Predicted effects of variable-domain swaps in an antibody Fv against bacterial acyl carrier protein

The target is acyl carrier protein from Bacteria: MADKLTRDTLKAHLFEVFQKHAQGKVTVTESSHITGDLGVDSLAVMEIVAELEDRYDMSFPDEELPKIRTVGDVIATLAKRLEADGRLA
The starting antibody Fv, with its heavy (HC) and light (LC) chains each numbered sequentially: VH: EVQLVQSGAEVKKPGESLRISCKGSGYSFSRYSIEWVRQMPGKGLEWMGDIGLKDLKINYSPSFQGHVTISADKSISTAYLQWSSLKASDTAMYYCARAIRFGIIIITYWGQGTLVTVSS VL: DIVMTQTPLSLPVTPGEPASISCKSSQSLFSSKLGQNLVTWYLQKPGQSPQLLIYWASDRVSGVPDRFSGSGSGTDFTLKISRVEAEDVGVYYCQNSLVLPITFGQGTKLEIK

The predicted pose of the binder on its target:
Amino acid sequence: MADKLTRDTLKAHLFEVFQKHAQGKVTVTESSHITGDLGVDSLAVMEIVAELEDRYDMSFPDEELPKIRTVGDVIATLAKRLEADGRLA
Amino acid sequence: EVQLVQSGAEVKKPGESLRISCKGSGYSFSRYSIEWVRQMPGKGLEWMGDIGLKDLKINYSPSFQGHVTISADKSISTAYLQWSSLKASDTAMYYCARAIRFGIIIITYWGQGTLVTVSS
Amino acid sequence: DIVMTQTPLSLPVTPGEPASISCKSSQSLFSSKLGQNLVTWYLQKPGQSPQLLIYWASDRVSGVPDRFSGSGSGTDFTLKISRVEAEDVGVYYCQNSLVLPITFGQGTKLEIK
Repeated sequence: MADKLTRDTLKAHLFEVFQKHAQGKVTVTESSHITGDLGVDSLAVMEIVAELEDRYDMSFPDEELPKIRTVGDVIATLAKRLEADGRLA
Repeated sequence: EVQLVQSGAEVKKPGESLRISCKGSGYSFSRYSIEWVRQMPGKGLEWMGDIGLKDLKINYSPSFQGHVTISADKSISTAYLQWSSLKASDTAMYYCARAIRFGIIIITYWGQGTLVTVSS
Repeated sequence: DIVMTQTPLSLPVTPGEPASISCKSSQSLFSSKLGQNLVTWYLQKPGQSPQLLIYWASDRVSGVPDRFSGSGSGTDFTLKISRVEAEDVGVYYCQNSLVLPITFGQGTKLEIK
């Protein structure tokens, strides 16, 4: 409970992270396509994933990386992993 | 920002021991691997081995197995490369490096290199 | 171990002209998990540490000029520079990014004539 996160706190954090990496003057939403709408390349995605793995002490399976297309996909994957660990409120 | 800062240049004689260091900062040192790469004068890059700080697993290139020791001290975010008895053929530039992500072999962060000179 | 073979080893080029570097691997570098060919290209400028240029055979790192392009699949890979500039001098390495042990090509030294 005191250490648990909410989907809203994850969303706020990931919006900040992706906004920082976004190309041009687009507003980040859950439906934003990471490469197409935000111009964030695959190396930057891997770097973001590594930072999230570090920040939240979790691991994304390699097979999930190609399936990430939108900001919402990252939020959902992260939330699912934290929920499985009992760390999501 | 991610930085890898290596210990300074060394001038040694054959038969002497040596340990060089690589200090990581700007990231969680214990969640990644540190790679060691040798570059002999005028030659290409050769991977020597790595240490995965996440699982404490050490992998050596077959060419370097038994010739060097790789280790780390997580408490000071530092990896080491060590020889018990240097040879003239150990004269080279030694780089430490980190991949973009644990388990992905795309090396994005390189130390500045440590020049080791071994001569009589 | 995967052997990476680069050609040529020495590449003198007139400024403004194209350059092409071949890298051939002893085994396929395709990853079904990532859906990518796991070849990485580095440039080591004189007196510097290597720097990442291209990953997954063809993807440029942000900030790398678009005159650099990578291509290929399976075992045959190519790095091209459409118009060489003075700042492009150095040694180019391809790397097996698929499996340990990490292996590099021999390097291609690009020089201005």
All structures and binding effects described here are computed, and none should be taken as an experimental finding.

1. The first mutant carries LC Y55E + LC S62T, the former in the framework beside CDR-L2 and the latter within that loop. Predicted affinity for this variant goes down sharply against the parent sequence, the best design so far, which is therefore kept. In the parent sequence, Y55 packs against the target's S42, L43 and M46 and hydrogen-bonds to the backbone of S42 and L43. E55 keeps some hydrogen bonding there but loses the packing, and its negative charge sits close to the target's D41. T62 hydrogen-bonds to D41. A likely reason for the loss is that an acid replaces an aromatic ring beside a hydrophobic patch and another acid, though the whole pose also shifts.

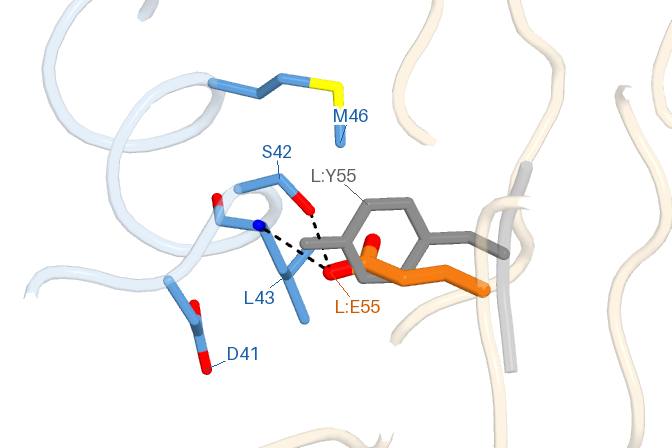
LC Y55E near the target's D41, S42, L43 and M46, with the old side chain in gray, the new one in orange and the target's residues in blue. These views use one predicted model apiece and draw its polar contacts as dashes; some don't hold up in repeat predictions, and the text doesn't count them.

2. The next mutant combines HC S28N in CDR-H1 with HC Y109M in CDR-H3. With these swaps, the binder may well bind the target less avidly, according to the model, and the parent sequence stays. N28 keeps the hydrogen bond that S28 makes to the target's D54 and adds packing against it. At the other site, Y109 hydrogen-bonds to the target's E47, whereas M109 has no steady contact. Methionine's side chain cannot replace the tyrosine hydroxyl as a hydrogen-bond donor, which may account for part of the loss. HC R101 also gives up its contacts with A50 and the backbone of F60, so the blame cannot be assigned to one swap.

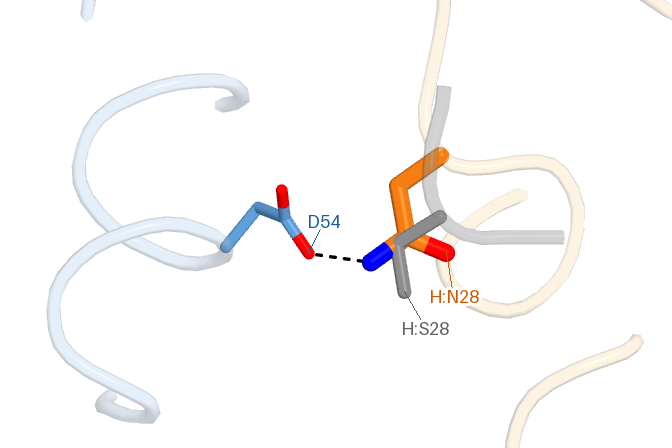
HC S28N beside the target's D54.

3. This mutant pairs HC R31Y in CDR-H1 with HC K54R in CDR-H2. Once both are introduced, the predicted interaction between this binder and the target weakens greatly, and the parent sequence is unchanged. R31 forms salt bridges with the target's D54 and D57, while K54 hydrogen-bonds to S59. The model cannot place the mutant reliably, so its new contacts are unreadable. K54R preserves positive charge, whereas R31Y removes it opposite two acids. That lost charge is a plausible cause, but the swaps are not separated.

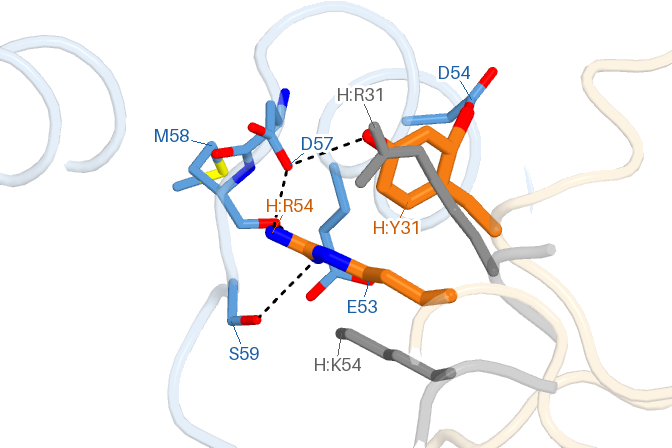
HC R31Y and HC K54R near the target's E53, D54, D57, M58 and S59.

4. Here HC L53F in CDR-H2 joins LC V39L in CDR-L1. Binding with this pair improves in the prediction, and both swaps enter the parent sequence. Neither position has a steady contact with the target before or after the change. The one recorded gain lies elsewhere, where HC I104 in CDR-H3 now packs against the target's M46. Both swaps exchange one hydrophobic side chain for another, and any benefit would have to be indirect. The contacts do not show which swap matters, or why.

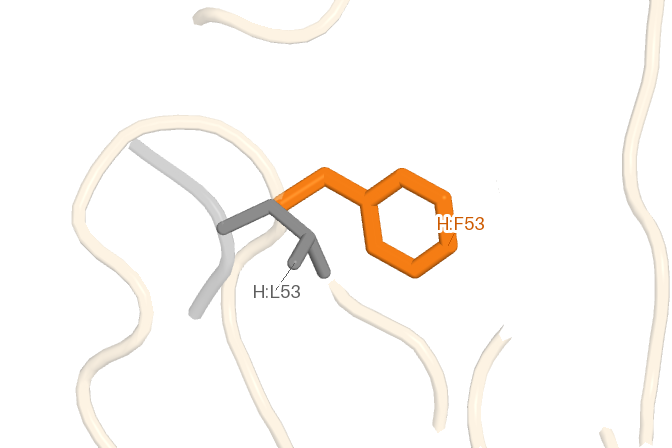
HC L53F, with the old binder laid onto the new pose and no target residue close enough to be drawn.

5. This mutant brings together HC G103R in CDR-H3 and LC R60K in CDR-L2. Predicted affinity for the variant goes down, so neither swap is carried forward. G103 offers only a backbone hydrogen bond to the target's D62. R103 reaches further, with salt bridges to E53 and D62, a hydrogen bond to the backbone of F60, and packing on D62 and L65. On the light chain, R60 makes at most a marginal contact with D41, and K60 makes none that lasts. The added salt bridges do not explain the loss. One possibility is that a large side chain in place of glycine disturbs its surroundings, since HC I100 loses M46 and LC K33 moves its packing from E63 to D62.

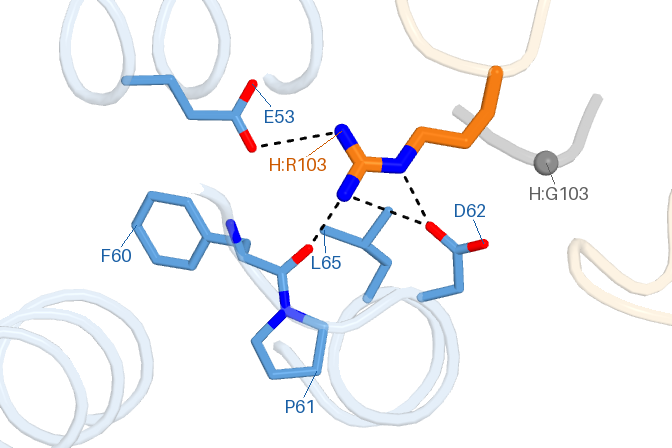
HC G103R near the target's E53, F60, P61, D62 and L65.

6. Three swaps come together in this mutant: HC I100L in CDR-H3, LC L34N in CDR-L1 and LC S62T in CDR-L2. With them, the binder may well bind the target just as before, by the model's estimate, and the parent sequence stands. L100 still packs on the target's M46 but no longer on E47. L34 has only a slight contact with D62 and P66, and N34 has no steady one. T62 retains the backbone hydrogen bond to D41 and adds one from its side chain. Leucine is as hydrophobic as isoleucine, which suits M46. Because S62T is tolerated here, the large loss in the first mutant more probably comes from Y55E.

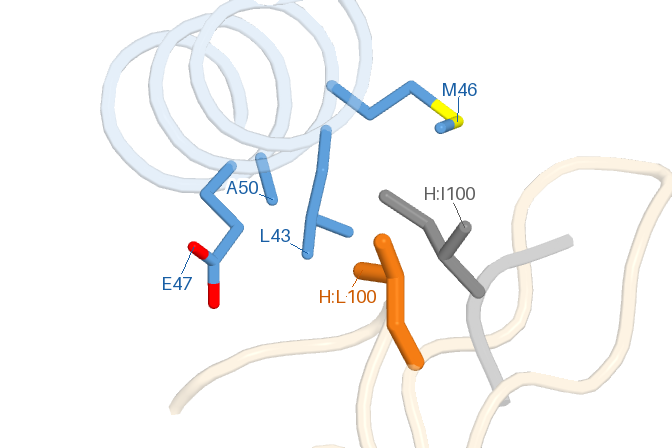
HC I100L near the target's L43, M46, E47 and A50.

7. This mutant has HC F29I in CDR-H1 and LC V99T in CDR-L3. Once they are introduced, the interaction between this binder and the target strengthens in the prediction, and both swaps join the parent sequence. F29 has no steady contact, whereas I29 packs on the target's A50, E51 and D54. Position 99 touches nothing on the target as either valine or threonine. The new contact between isoleucine and the small, nonpolar A50 is the likeliest visible source of the gain, although V99T could contribute in a way the contacts do not reveal.

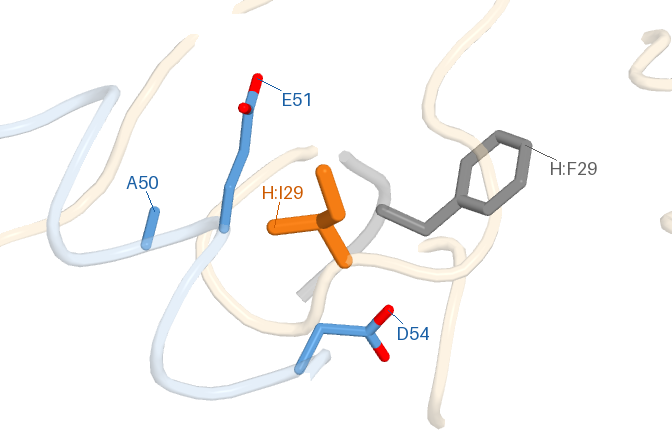
HC F29I near the target's A50, E51 and D54.

8. The two swaps in this mutant are LC G35N in CDR-L1 and LC D59E in CDR-L2. Binding with the pair holds in the prediction, and the parent sequence is kept. Neither G35 nor N35 has a steady contact with the target. D59 comes only marginally near S42, and E59 loses even that. Since D59E preserves the negative charge and both sites lie at or beyond the margin of the interface, an unchanged result is reasonable.

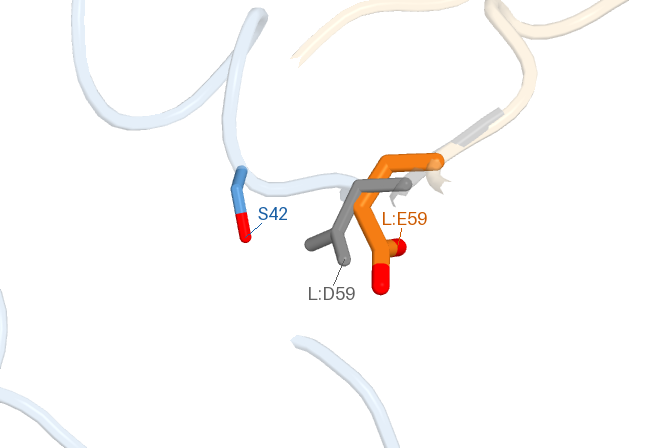
LC D59E near the target's S42.

9. Both swaps in this mutant, HC G52L and HC I58K, fall in CDR-H2. Predicted affinity for the variant stays the same, and the parent sequence is retained. Neither position makes steady contact with the target, before or after. K58 adds a positive charge to the binder, but without a salt bridge to the acidic target it brings no visible benefit. These sites appear to be outside the working interface.

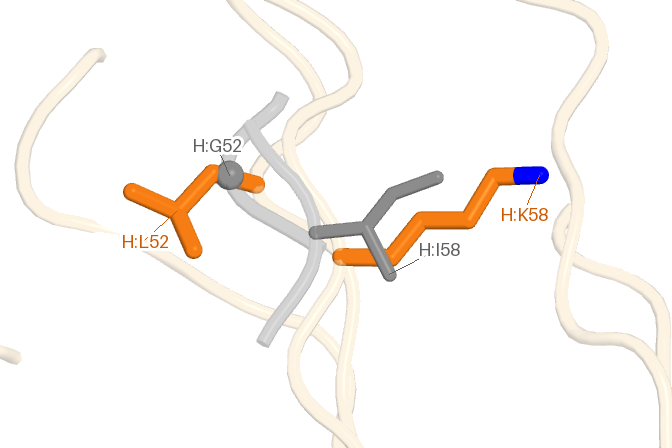
HC G52L and HC I58K, with no target residue close enough to be drawn.

10. This mutant carries HC R31S in CDR-H1 and HC R98D in CDR-H3. With these swaps, the binder may well bind the target far less avidly, as modelled, and the parent sequence remains. There, R31 packs on the target's A50 and E53, forms salt bridges with E53 and D62, and hydrogen-bonds to the backbone of F60. R98 forms a salt bridge with E47. The mutant has no reliable modelled pose, so its contacts cannot be compared. Still, the two swaps remove one positive charge and reverse another opposite acids, which is a probable reason for the collapse. Their separate shares are unknown.

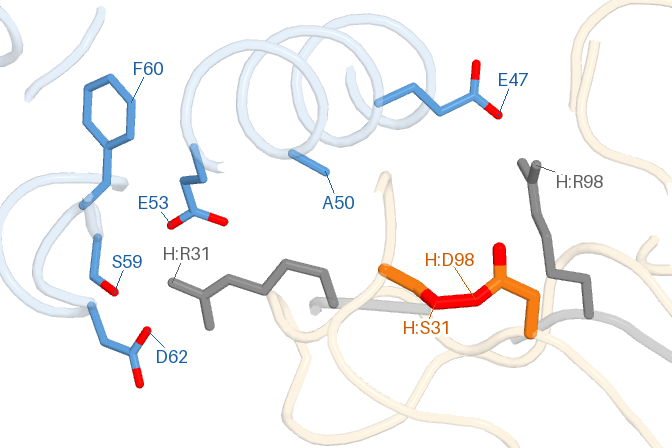
HC R31S and HC R98D near the target's E47, A50, E53, S59, F60 and D62.

11. Three swaps are combined here: HC I29S in CDR-H1, HC K57D in CDR-H2 and LC K33Y in CDR-L1. Once they are introduced, the predicted interaction between this binder and the target weakens greatly, and none is kept. S29 still packs on the target's A50 and gains a hydrogen bond to E53, but contact with E51 and D54 goes. K33 forms a salt bridge with E63, while Y33 has no steady contact. Position 57 makes none in either form. The loss of K33's charge opposite E63 is one likely contributor. HC F102, G103 and I104 also lose contacts.

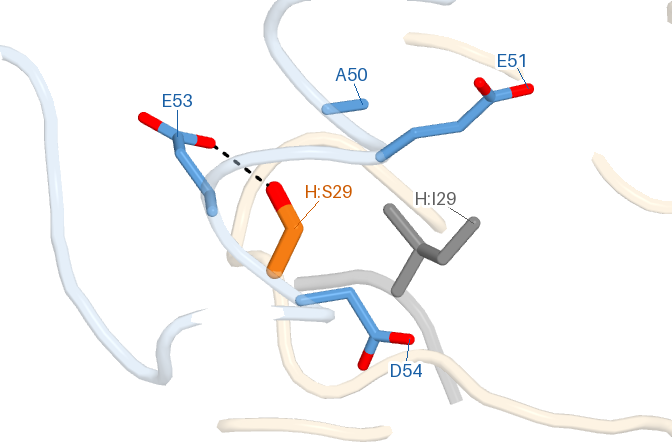
HC I29S near the target's A50, E51, E53 and D54.

12. This mutant joins HC I29F in CDR-H1 to HC I104Q in CDR-H3. Binding with the two swaps holds in the prediction, and the parent sequence is unchanged. The packing of I29 on the target's A50, E51 and D54 gives way to a backbone hydrogen bond from F29 to D54. I104 packs on M46, but Q104 only grazes M46 and L65, and HC I106 loses M46 as well. The contacts do not explain why so much lost packing costs nothing. The result also leaves open how much of the earlier gain with F29I + V99T belongs to I29.

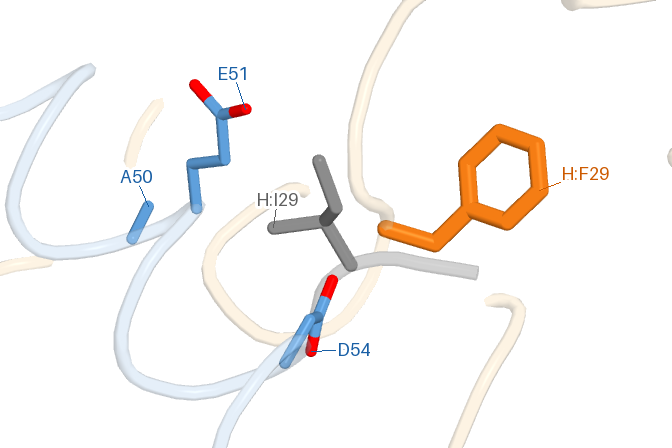
HC I29F near the target's A50, E51 and D54.

13. HC I29S + LC K33Y appear here without the K57D swap. Predicted affinity for this mutant goes down, and the parent sequence stays. S29 makes only slight contact with the target's A50 and E53, and Y33 again loses the salt bridge to E63. Replacing a hydrophobic side chain and a positive charge with two neutral polar residues plausibly explains the loss. The decline is smaller than when K57D is also present, which suggests that K57D adds harm of its own, although position 57 shows no direct contact.

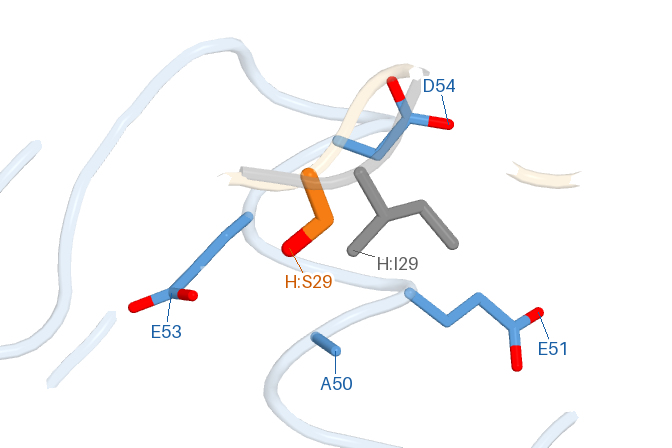
HC I29S near the target's A50, E51, E53 and D54.

14. This mutant sets HC F53P in CDR-H2 alongside LC K33Y. With the pair, the binder may well bind the target much less avidly, the model suggests, and the parent sequence is retained. Y33 now hydrogen-bonds to the backbone of the target's D62 and packs on that residue, but the salt bridge to E63 is gone. Position 53 touches nothing in either form. Proline is conformationally restrictive and may disturb the heavy chain, where I29 loses A50 and D54 and R31 shifts towards D54 and D57. The two effects cannot be separated.

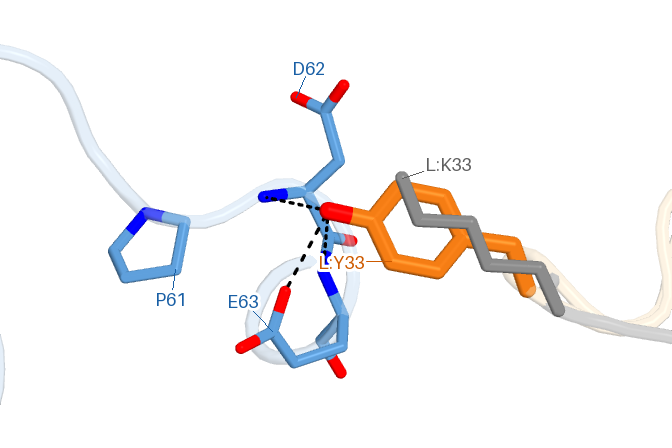
LC K33Y near the target's P61, D62 and E63.

15. All three swaps in this mutant are on the light chain: S32E and Q36K in CDR-L1, and L100V in CDR-L3. Once they are introduced, the interaction between this binder and the target strengthens in the prediction, and all three enter the parent sequence. Positions 32 and 100 have no steady contact before or after. Both Q36 and K36 merely brush the target's P66. The gain therefore has no explanation in the contacts, and no single swap can be credited.

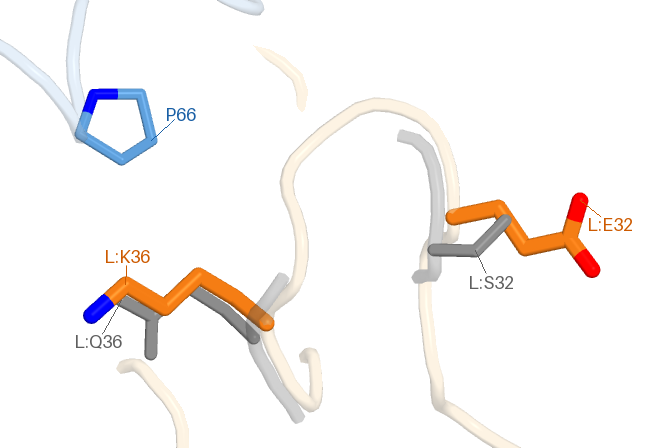
LC Q36K and LC S32E, with the target's P66.

16. This mutant adds HC I104S in CDR-H3 to LC G35N + LC D59E. Binding with the three swaps holds in the prediction, and the parent sequence stands. I104 packs on the target's M46, whereas S104 has no steady contact. HC I106 also loses M46, and LC L34 loses D62 and P66. As G35N + D59E also leave the prediction level without I104S, the hydrophobic contact from I104 seems dispensable. Other residues still cover M46, which may be why.

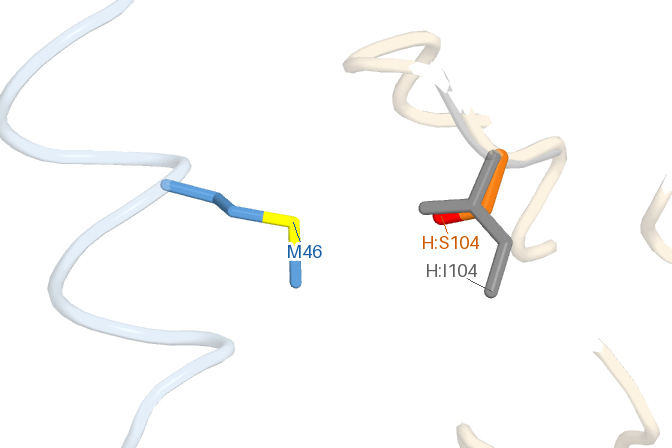
HC I104S near the target's M46.

17. The swaps here are HC S28D in CDR-H1, HC I104F in CDR-H3 and LC D59Y in CDR-L2. Predicted affinity for the variant goes down sharply, and the parent sequence is kept. S28 hydrogen-bonds to the target's D54, but D28 places a like charge close to it. F104 still packs on M46, and Y59 is as marginal to S42 as D59. Repulsion between D28 and D54 is the clearest candidate for the loss, and HC I29 also loses A50 and D54. The other two swaps are not cleared, however.

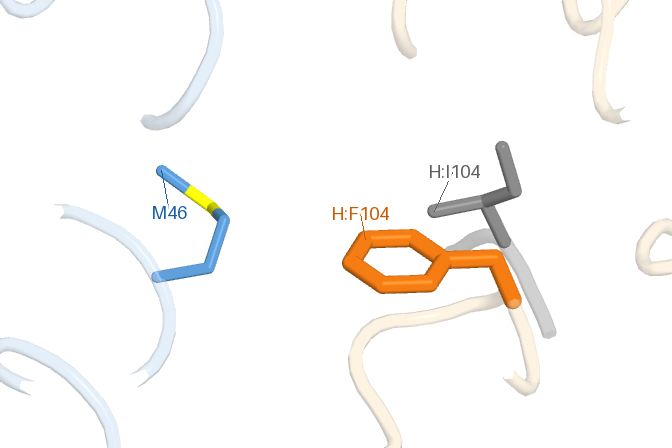
HC I104F near the target's M46.

18. This mutant combines HC F102P and HC Y109I in CDR-H3 with LC L34F in CDR-L1. With these swaps, the binder may well bind the target less avidly, by prediction, and the parent sequence is unchanged. F102 packs on the target's M46, V49, F60, D62 and L65, while P102 only skims D62. Y109 has a slight contact with E47 that I109 lacks. F34 keeps L34's packing on D62 and P66. Losing the large aromatic side chain of F102 from a mostly hydrophobic patch is the likeliest cause, though the trio is not separated.

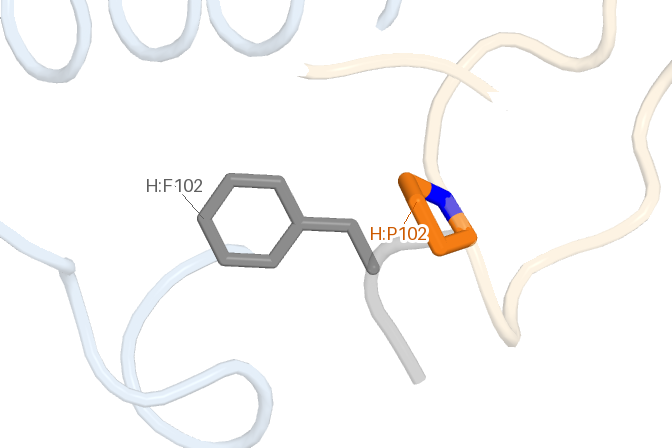
HC F102P, with the old binder laid onto the new pose and no target residue close enough to be drawn.

The overall best is the parent sequence reached with S32E + Q36K + L100V. It also carries HC F29I + L53F and LC V39L + V99T, and its predicted binding is far better than that of the starting antibody: VH: EVQLVQSGAEVKKPGESLRISCKGSGYSISRYSIEWVRQMPGKGLEWMGDIGFKDLKINYSPSFQGHVTISADKSISTAYLQWSSLKASDTAMYYCARAIRFGIIIITYWGQGTLVTVSS VL: DIVMTQTPLSLPVTPGEPASISCKSSQSLFSEKLGKNLLTWYLQKPGQSPQLLIYWASDRVSGVPDRFSGSGSGTDFTLKISRVEAEDVGVYYCQNSLTVPITFGQGTKLEIK

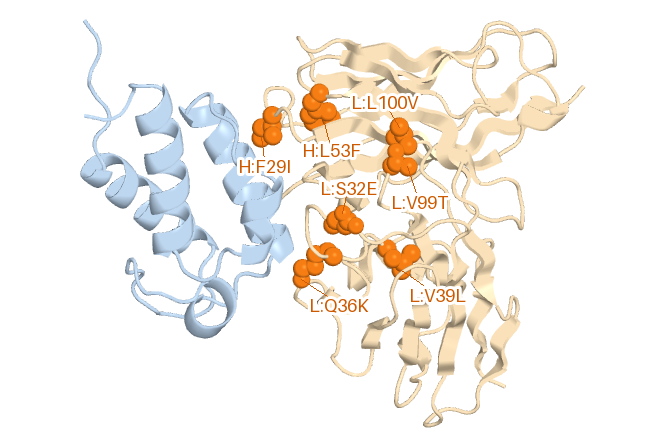
The whole final complex, with the target in pale blue, the binder in pale orange and the side chains that differ from the start as orange spheres.

What this target wants from a binder, as far as the predictions show, is positive charge around a hydrophobic centre. They favor arginine at HC 31 and HC 98, facing the target's acids E47, E53 and D62, and lysine at LC 33, facing E63. Every mutant that replaces one of these residues is predicted to lose affinity, though always alongside another swap. More charge is not automatically better, since G103R forms salt bridges and still accompanies a loss.

For the hydrophobic centre, the predictions favor an aromatic residue at HC 102 over M46, V49, F60 and L65, and tyrosine at LC 55 over S42, L43 and M46. HC 100 accepts either isoleucine or leucine. HC 104 appears tolerant, as polar replacements leave the prediction level. At HC 29, isoleucine finds useful packing near A50 and serine accompanies losses, but phenylalanine is tolerated in one combination.

The predictions advise against acids near the target's own, as with Y55E by D41 and S28D by D54. They also make proline at HC 53 or HC 102 a risk, and tyrosine at HC 109 looks worth keeping, with the doubt that belongs to combined swaps. Positions without direct contact still deserve attention: two of the three predicted gains arise mainly from such sites, for reasons the contacts do not reveal.